# Fitting a nanobody to a DUF3836 β-sheet surface

The site on this target, a DUF3836 domain-containing protein from Bacteroidaceae, is built mostly of β-strands that mix aromatic, aliphatic and charged side chains. A binder must cover the nonpolar groups without stranding their charged neighbors away from water. All structures and binding effects here are computed, so treat them as plausible estimates rather than measurements.

Target sequence: MKATNLFKALAFSVLTLVSALNTEAKAQDNFITNDEVKNNLVVSRTIYKLDGNYLHNHIRYEFAYDEQNRLICKTANKWDGTSDKWEPYFQMTYRYEAGEIIMNYARWNESNHSYSKDMQQSVYALDEDNTPVVCQTVDKTVSMAEHK

Starting nanobody (VHH, 125 residues): EVQLLESGGGLVQPGGSLRLSCAASGRISSNYYIGWFRQAPGKGREFVATIRWSSGRTYYGDSVKGRFTISRDNSKNTAYLQMNSLRAEDTAVYYCAALLDDFLSAFWPDGYDYWGQGTQVTVSS

This is the structural model for those sequences.
Amino acid sequence: MKATNLFKALAFSVLTLVSALNTEAKAQDNFITNDEVKNNLVVSRTIYKLDGNYLHNHIRYEFAYDEQNRLICKTANKWDGTSDKWEPYFQMTYRYEAGEIIMNYARWNESNHSYSKDMQQSVYALDEDNTPVVCQTVDKTVSMAEHK
Amino acid sequence: EVQLLESGGGLVQPGGSLRLSCAASGRISSNYYIGWFRQAPGKGREFVATIRWSSGRTYYGDSVKGRFTISRDNSKNTAYLQMNSLRAEDTAVYYCAALLDDFLSAFWPDGYDYWGQGTQVTVSS
């Protein structure tokens, strides 16, 4: 439970196998979420926005995991209602080091069709219950606090 | 499945205080983070504070640390942001947001799943 708790706390939405392919959306709130689950891991999450009586595509996440079922990539797409297409939005990538998780955030840059160079990095320290206790964000541009 | 409604914004003098509320309707599980973000005109959304619902553990942005306090009232399904020692630079639309059990996204506005409509806070003499 301890080592897997680190990864399950991050993967979280370890859902039942019954929702492995599709989860039926609940239609009552401003936001409705539909998860696709494979092997008890959420591999895709679509978020819809309710606007009056209309349900609109909003954000879709795709999740990638390593062989220990730890989240290593969260890719976000945003719905563009003008073009009726999902467009790249941002990507978060995760590395696991002794007692730490290092997350890099990259925003999609439409001009060069790639995720930007990571402008910010977050380093998470975990306690003995695999709960984050310290987070330090490091700006990758010039900063006097880069060691923190 | 979650609907968030912010309230408590308004006009306040520098050095003053406000308390924002984020009432959630629908189900908030113990695995949620409820966070506050703010957006000044012409800027991106900035992380203000977040709370893990189950443990009550809190996290703050550097610009508000020591002045703002996030809390929750489980019986009312509501999170609060107490804002003290307000400054002109705190002027923004404040948004409440909810995130299902993904601490690694908890400091990034783009990572949050559900958003409120926002409440204006203006700090002006």

Numbering is sequential along each chain and follows no antibody scheme. Target residues are labeled as such, and all others belong to the binder. Each variant is built on, and compared with, the best design so far, called the parent.

## CDR3 and the strand surface

The Phe103→Leu, Gly111→Ile variant is predicted to bind the target worse. Both substitutions lie in CDR3. Neither this variant nor the starting design is placed reliably on the target, so contacts cannot explain the difference.

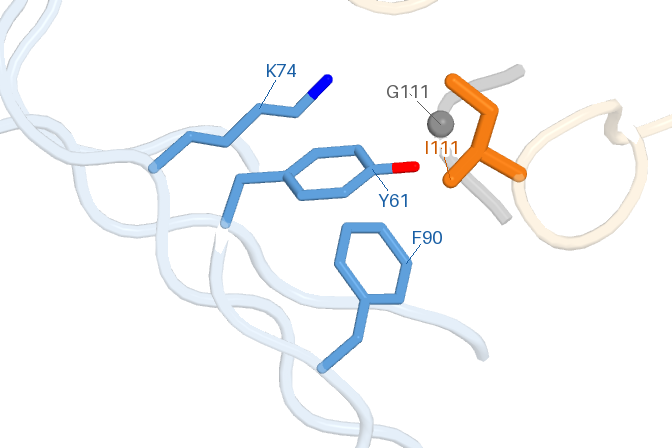
Gly111→Ile near target Tyr61, Lys74 and Phe90, with the old side chain gray, the new one orange and target residues blue. Dashes in these pictures mark polar contacts in a single prediction; only those that persist from model to model count as bonds in the text.

Bearing Leu100→Gly and Phe103→His, the binder is predicted to bind more strongly. A defined pose emerges, with His103 against target Pro132 and Gly100 grazing target Arg45. Glycine may let CDR3 bend, and histidine offers a more polar ring, but their effects cannot be separated. This variant becomes the parent.

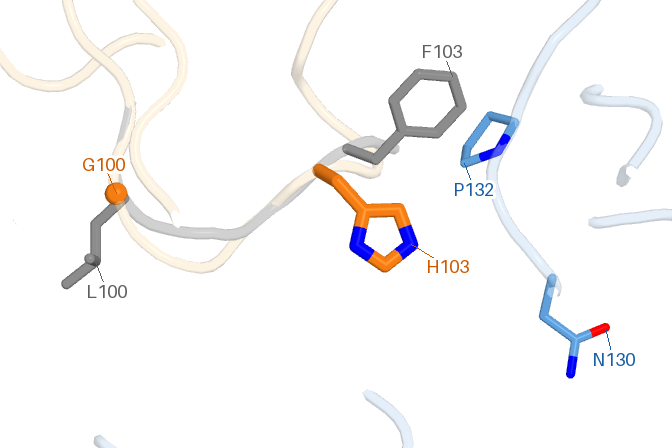
Leu100→Gly and Phe103→His near target Asn130 and Pro132, with the old binder overlaid on the new pose.

The computed effect of Asp110→Asn is strongly unfavorable for binding. The parent's Asp110 rests against target Phe90 and Tyr105, hydrogen-bonds to that tyrosine and forms a salt bridge with target Arg107. Asparagine has nearly the same shape, yet the pose becomes uncertain, which suggests that the negative charge matters.

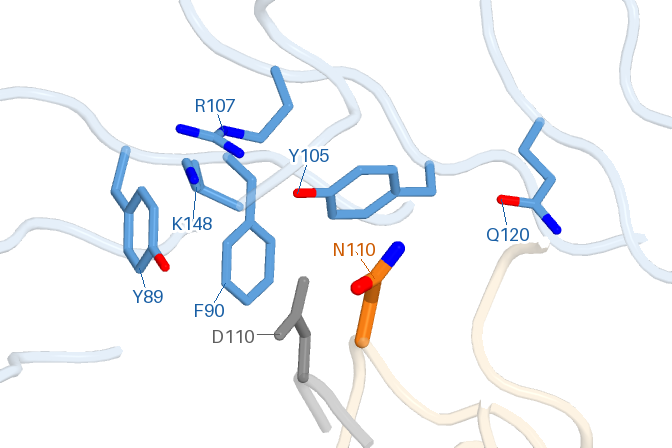
Asp110→Asn near target Phe90, Tyr105 and Arg107.

## Contacts across the CDRs

In the Tyr33→Arg, Tyr114→Thr variant, the binder's modeled hold on the target is weaker. In the parent, Tyr33 of CDR1 only brushes target Thr131, while Tyr114 of CDR3 lies against target Phe31 and hydrogen-bonds to target Thr33. The variant has no dependable placement. Threonine may be too short to replace the ring, although the new arginine could also contribute.

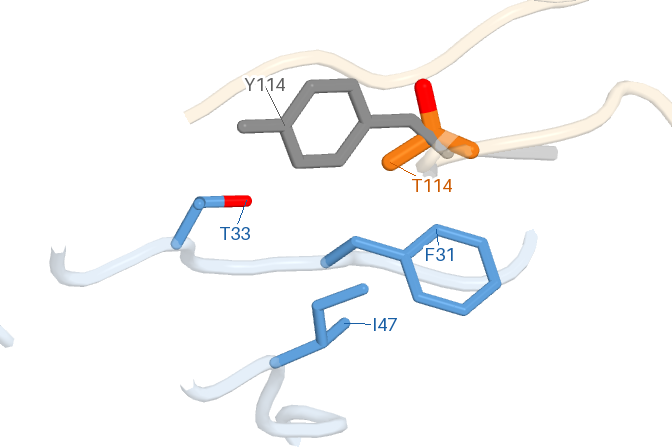
Tyr114→Thr near target Phe31, Thr33 and Ile47.

The Tyr59→Phe, Leu104→Asp, Phe107→Asp variant is predicted to bind far worse. Tyr59 of CDR2 normally touches target Val133. In CDR3, Leu104 nestles among target Tyr94, Ile101 and Pro132, and Phe107 covers target Tyr124 and Cys135. No clear pose survives, plausibly because burying carboxylates on this nonpolar patch strips them of water without compensation.

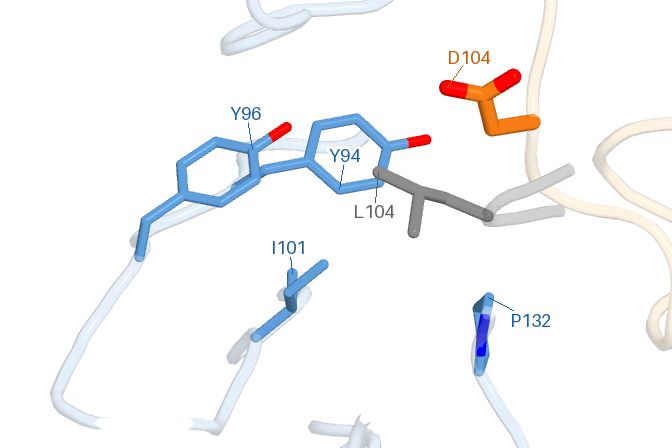
Leu104→Asp near target Tyr94, Ile101 and Pro132, with the variant overlaid on the parent's pose.

Bearing Arg57→Val, Asp110→Asn and Asp113→Asn, the binder is expected to bind much less strongly. Each substitution removes a salt bridge: Arg57 of CDR2 with target Asp127, Asp110 with target Arg107, and Asp113 of CDR3 with target Arg45. The pose is unresolved, but Asp110→Asn does that alone, so we learn little about the other positions.

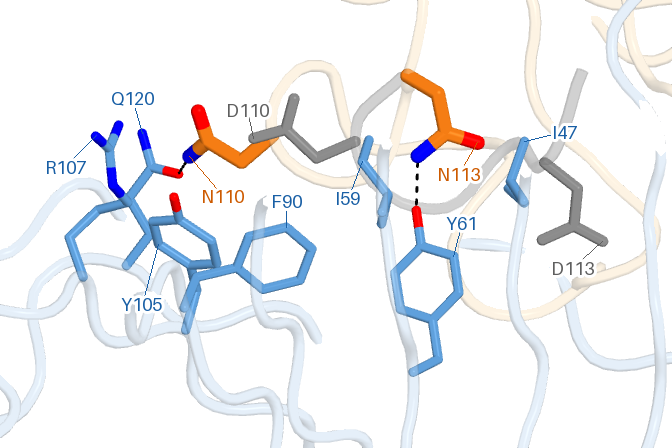
Asp110→Asn and Asp113→Asn near target Ile47, Tyr61, Tyr105 and Arg107.

For Gly111→Leu, the predicted effect on binding is unfavorable. The backbone of Gly111 hydrogen-bonds to target Lys74, whereas the leucine variant finds no settled position. A bulky side chain may crowd the sheet or restrict a turn that glycine makes easily.

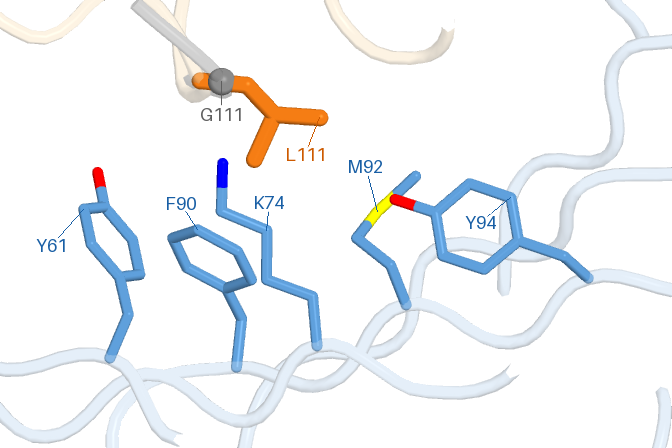
Gly111→Leu near target Tyr61, Lys74, Phe90 and Met92.

In the Arg57→Ser, Trp108→Ile, Asp113→Glu variant, the computed hold is much stronger, and the pose shifts. Ser57 gives up the salt bridge to target Asp127. In CDR3, Ile108 keeps tryptophan's packing against target Met92 and Met103 but loses target Tyr105 and Gln120. Glu113 stays on target Ile47 and trades the salt bridge with target Arg45 for packing against target Ile59 and Tyr61, a hydrogen bond to that tyrosine and a backbone hydrogen bond to target His58.

Elsewhere, Ser25 gains a hydrogen bond to target Asn30, and Tyr32 and Ala98 close onto target Phe31. The hydrogen bonds from Val2 to target Phe31 and from Tyr114 to target Thr33 disappear. A smaller residue at 108 and a longer one at 113 may let the binder reseat, though no substitution can be credited alone. All three are carried forward.

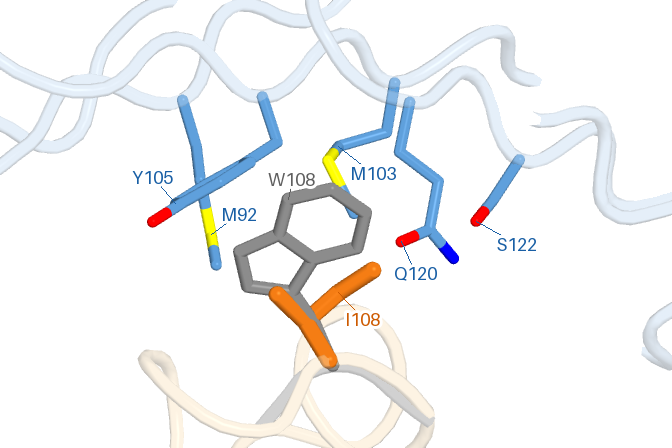
Trp108→Ile near target Met92, Met103 and Tyr105, with the old binder overlaid on the new pose.

## CDR1 and CDR3 side by side

The Ser29→Pro, Asp102→His, Asp110→Ser variant is predicted to bind far worse. Ser29 of CDR1 has no lasting contact, but Asp102 pairs with target Lys74, and Asp110 with target Arg107 and Tyr105. Removing both CDR3 acids probably explains the loss of a defined pose, although proline could also distort CDR1.

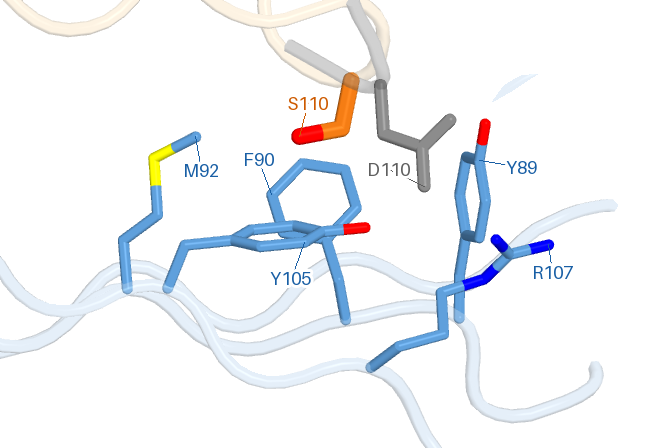
Asp110→Ser near target Tyr105 and Arg107, with the variant overlaid on the parent's pose.

Bearing Gly26→Arg and Gly111→Val, the binder is modeled as binding much less strongly. Gly26 of CDR1 skims target Gln28 and Asn30, and Gly111 skims target Tyr61, Phe90 and Met92. The variant cannot be placed reliably. Crowding at 111 would agree with the leucine result, but Arg26 may add its own penalty.

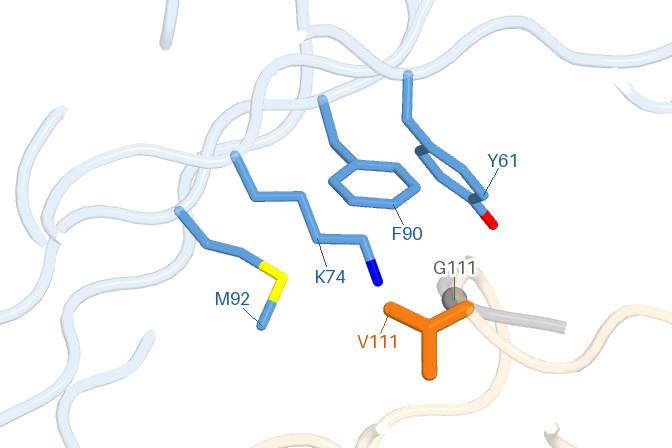
Gly111→Val near target Tyr61, Phe90 and Met92.

The computed effect of Tyr32→Ile is favorable for binding. This CDR1 position leans on target Phe31 before and after, while Asp110 loses its hydrogen bond to target Tyr105. The contacts do not explain the gain, though compact isoleucine may fit the ring more snugly. This variant becomes the parent.

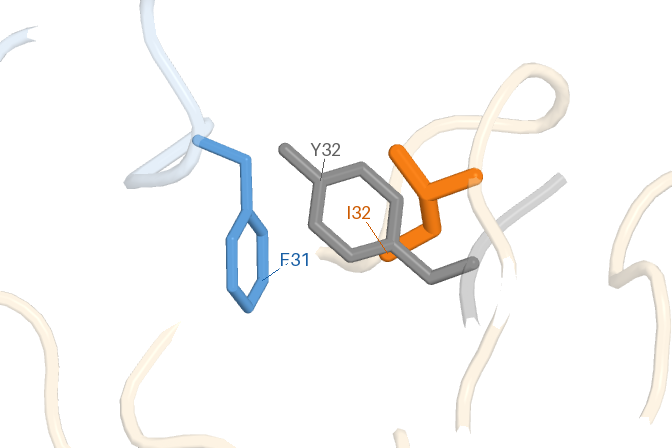
Tyr32→Ile beside target Phe31.

In the Arg27→Met, Tyr114→Leu variant, the predicted hold is much weaker. Arg27 of CDR1 bonds backbone to backbone with target Gln28 and lies along target Asp29, whereas Met27 merely brushes target Asn30. Tyr114 fits against target Phe31, Ile47 and His58 and hydrogen-bonds to the backbone of target Tyr48. Leu114, lacking both ring and hydroxyl, keeps no stable contact. The pose shifts and Ser25 loses its bond to target Asn30. Either substitution could be responsible.

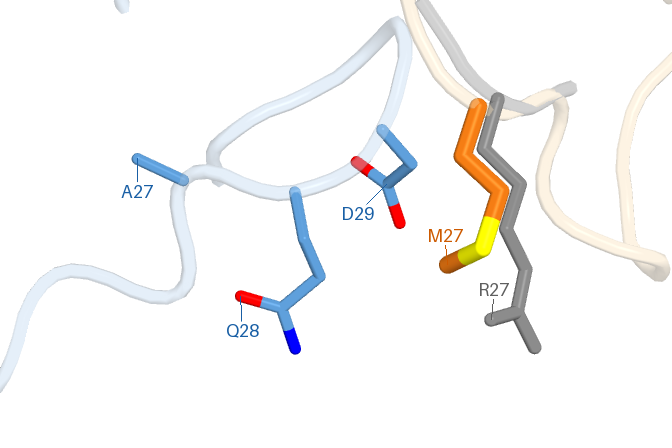
Arg27→Met near target Ala27, Gln28 and Asp29.

## Polar and nonpolar neighbors along CDR3

The Ser105→Asp variant is predicted to bind far worse. Ser105 hydrogen-bonds to target Lys74, so an acid might seem suitable, yet the pose becomes uncertain. Asp102 already pairs with that lysine, and another carboxylate may repel it or be costly to bury.

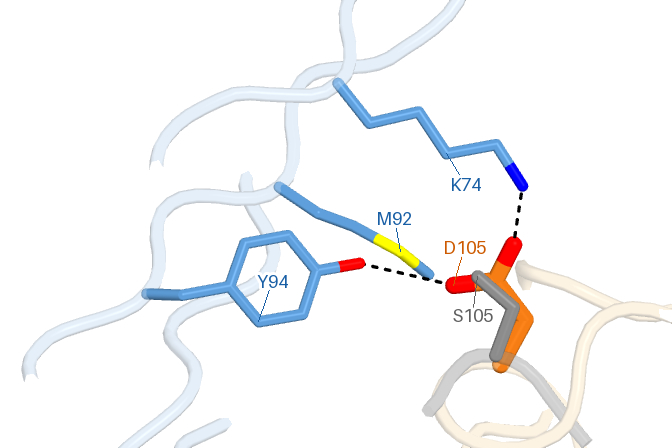
Ser105→Asp near target Lys74, Met92 and Tyr94.

Bearing Ala98→Trp and Asp110→Met, the binder is expected to bind much less strongly. Trp98 loses alanine's contact with target Phe31, perhaps through excess bulk. Met110 touches target Tyr105 and Gln120 but cannot keep the salt bridge to target Arg107. In the shifted pose, Leu99 reaches target Ile47, and Asp101 meets target Tyr61 and pairs with target Lys74. These gains apparently fail to offset the losses, which include Ser25 with target Asn30, Ile32 with target Phe31 and Tyr59 with target Val133.

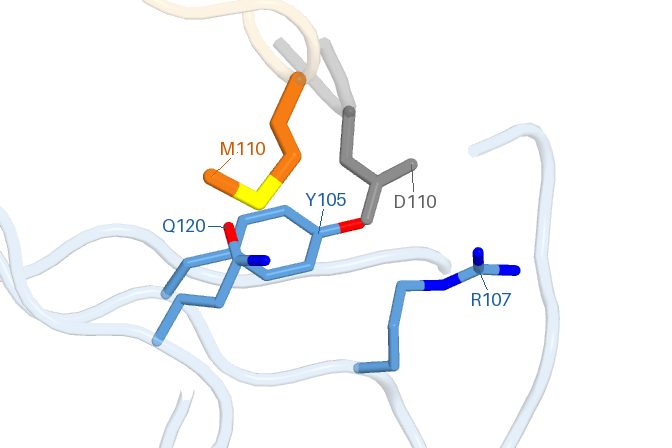
Asp110→Met near target Tyr105, Arg107 and Gln120.

For Gly26→Ser, Asp101→Gly and Glu113→Asp, the predicted effect on binding is strongly unfavorable. Positions 26 and 101 make only glancing contacts before and after. Asp113 retains target Ile47 and Tyr61 but loses target Ile59 and His58. As the pose moves, Gly100 gains a backbone hydrogen bond to target Arg45, while Ser25 releases target Asn30, and Ile32 and Ala98 leave target Phe31. Aspartate's shorter reach is a plausible cause, but it is not tested alone.

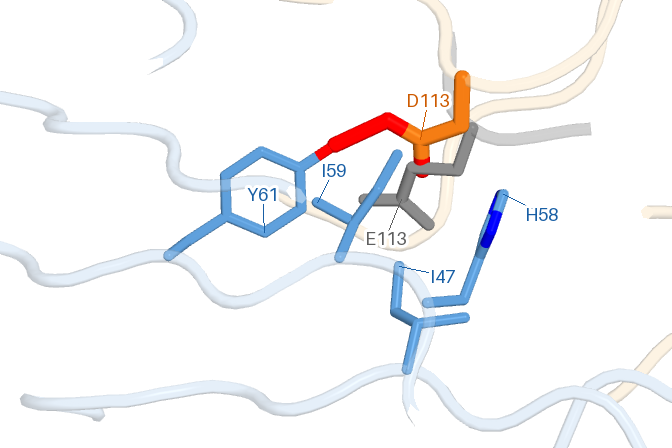
Glu113→Asp near target Ile47, His58, Ile59 and Tyr61.

In the Leu104→Ile, Gly111→Leu, Tyr114→His variant, the modeled hold is much weaker. In the parent, Leu104 sits among target Tyr94, Ile101, Tyr124 and Pro132, Gly111 grazes the sheet, and Tyr114 spans target Phe31, Ile47 and His58. No reliable pose remains. Altered branching, added bulk and a smaller ring could each contribute, and Gly111→Leu is already unfavorable by itself in an earlier parent.

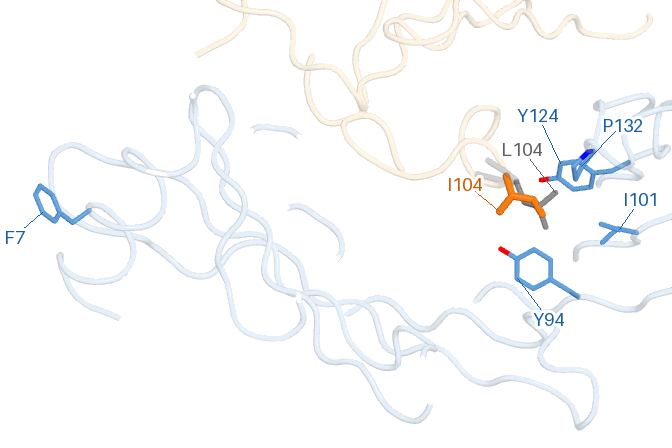
Leu104→Ile near target Tyr94, Ile101, Tyr124 and Pro132.

## The whole interface

The best design carries Tyr32→Ile, Arg57→Ser, Leu100→Gly, Phe103→His, Trp108→Ile and Asp113→Glu. It is predicted to bind far better than the starting nanobody, through a confidently modeled interface.

Final sequence: EVQLLESGGGLVQPGGSLRLSCAASGRISSNIYIGWFRQAPGKGREFVATIRWSSGSTYYGDSVKGRFTISRDNSKNTAYLQMNSLRAEDTAVYYCAALGDDHLSAFIPDGYEYWGQGTQVTVSS

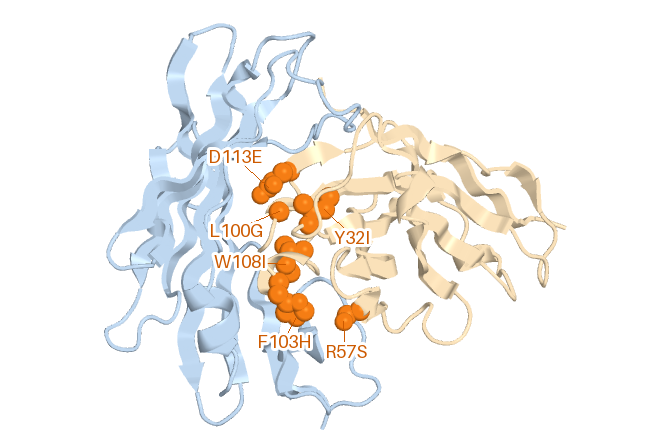
The final complex, with the target pale blue, the binder pale orange and side chains that differ from the start as orange spheres.

The predictions favor an interface carried mainly by CDR3. Nonpolar Leu104, Phe107 and Ile108 cover the patch around target Met92, Ile101 and Tyr124, with His103 beside them on target Pro132. Ile32, small Ala98 and aromatic Tyr114 gather around target Phe31.

Among polar residues, they favor aspartate at 110 facing target Arg107, Asp102 with neutral Ser105 at target Lys74, and glutamate at 113 reaching target Ile59 and Tyr61. Single substitutions support Ile32, Ser105, Asp110 and Gly111, while the other preferences rest on contacts and combined changes.

The predictions argue against neutralizing position 110, adding an acid at 105, enlarging Gly111 and, less certainly, charging the nonpolar patch or replacing Tyr114.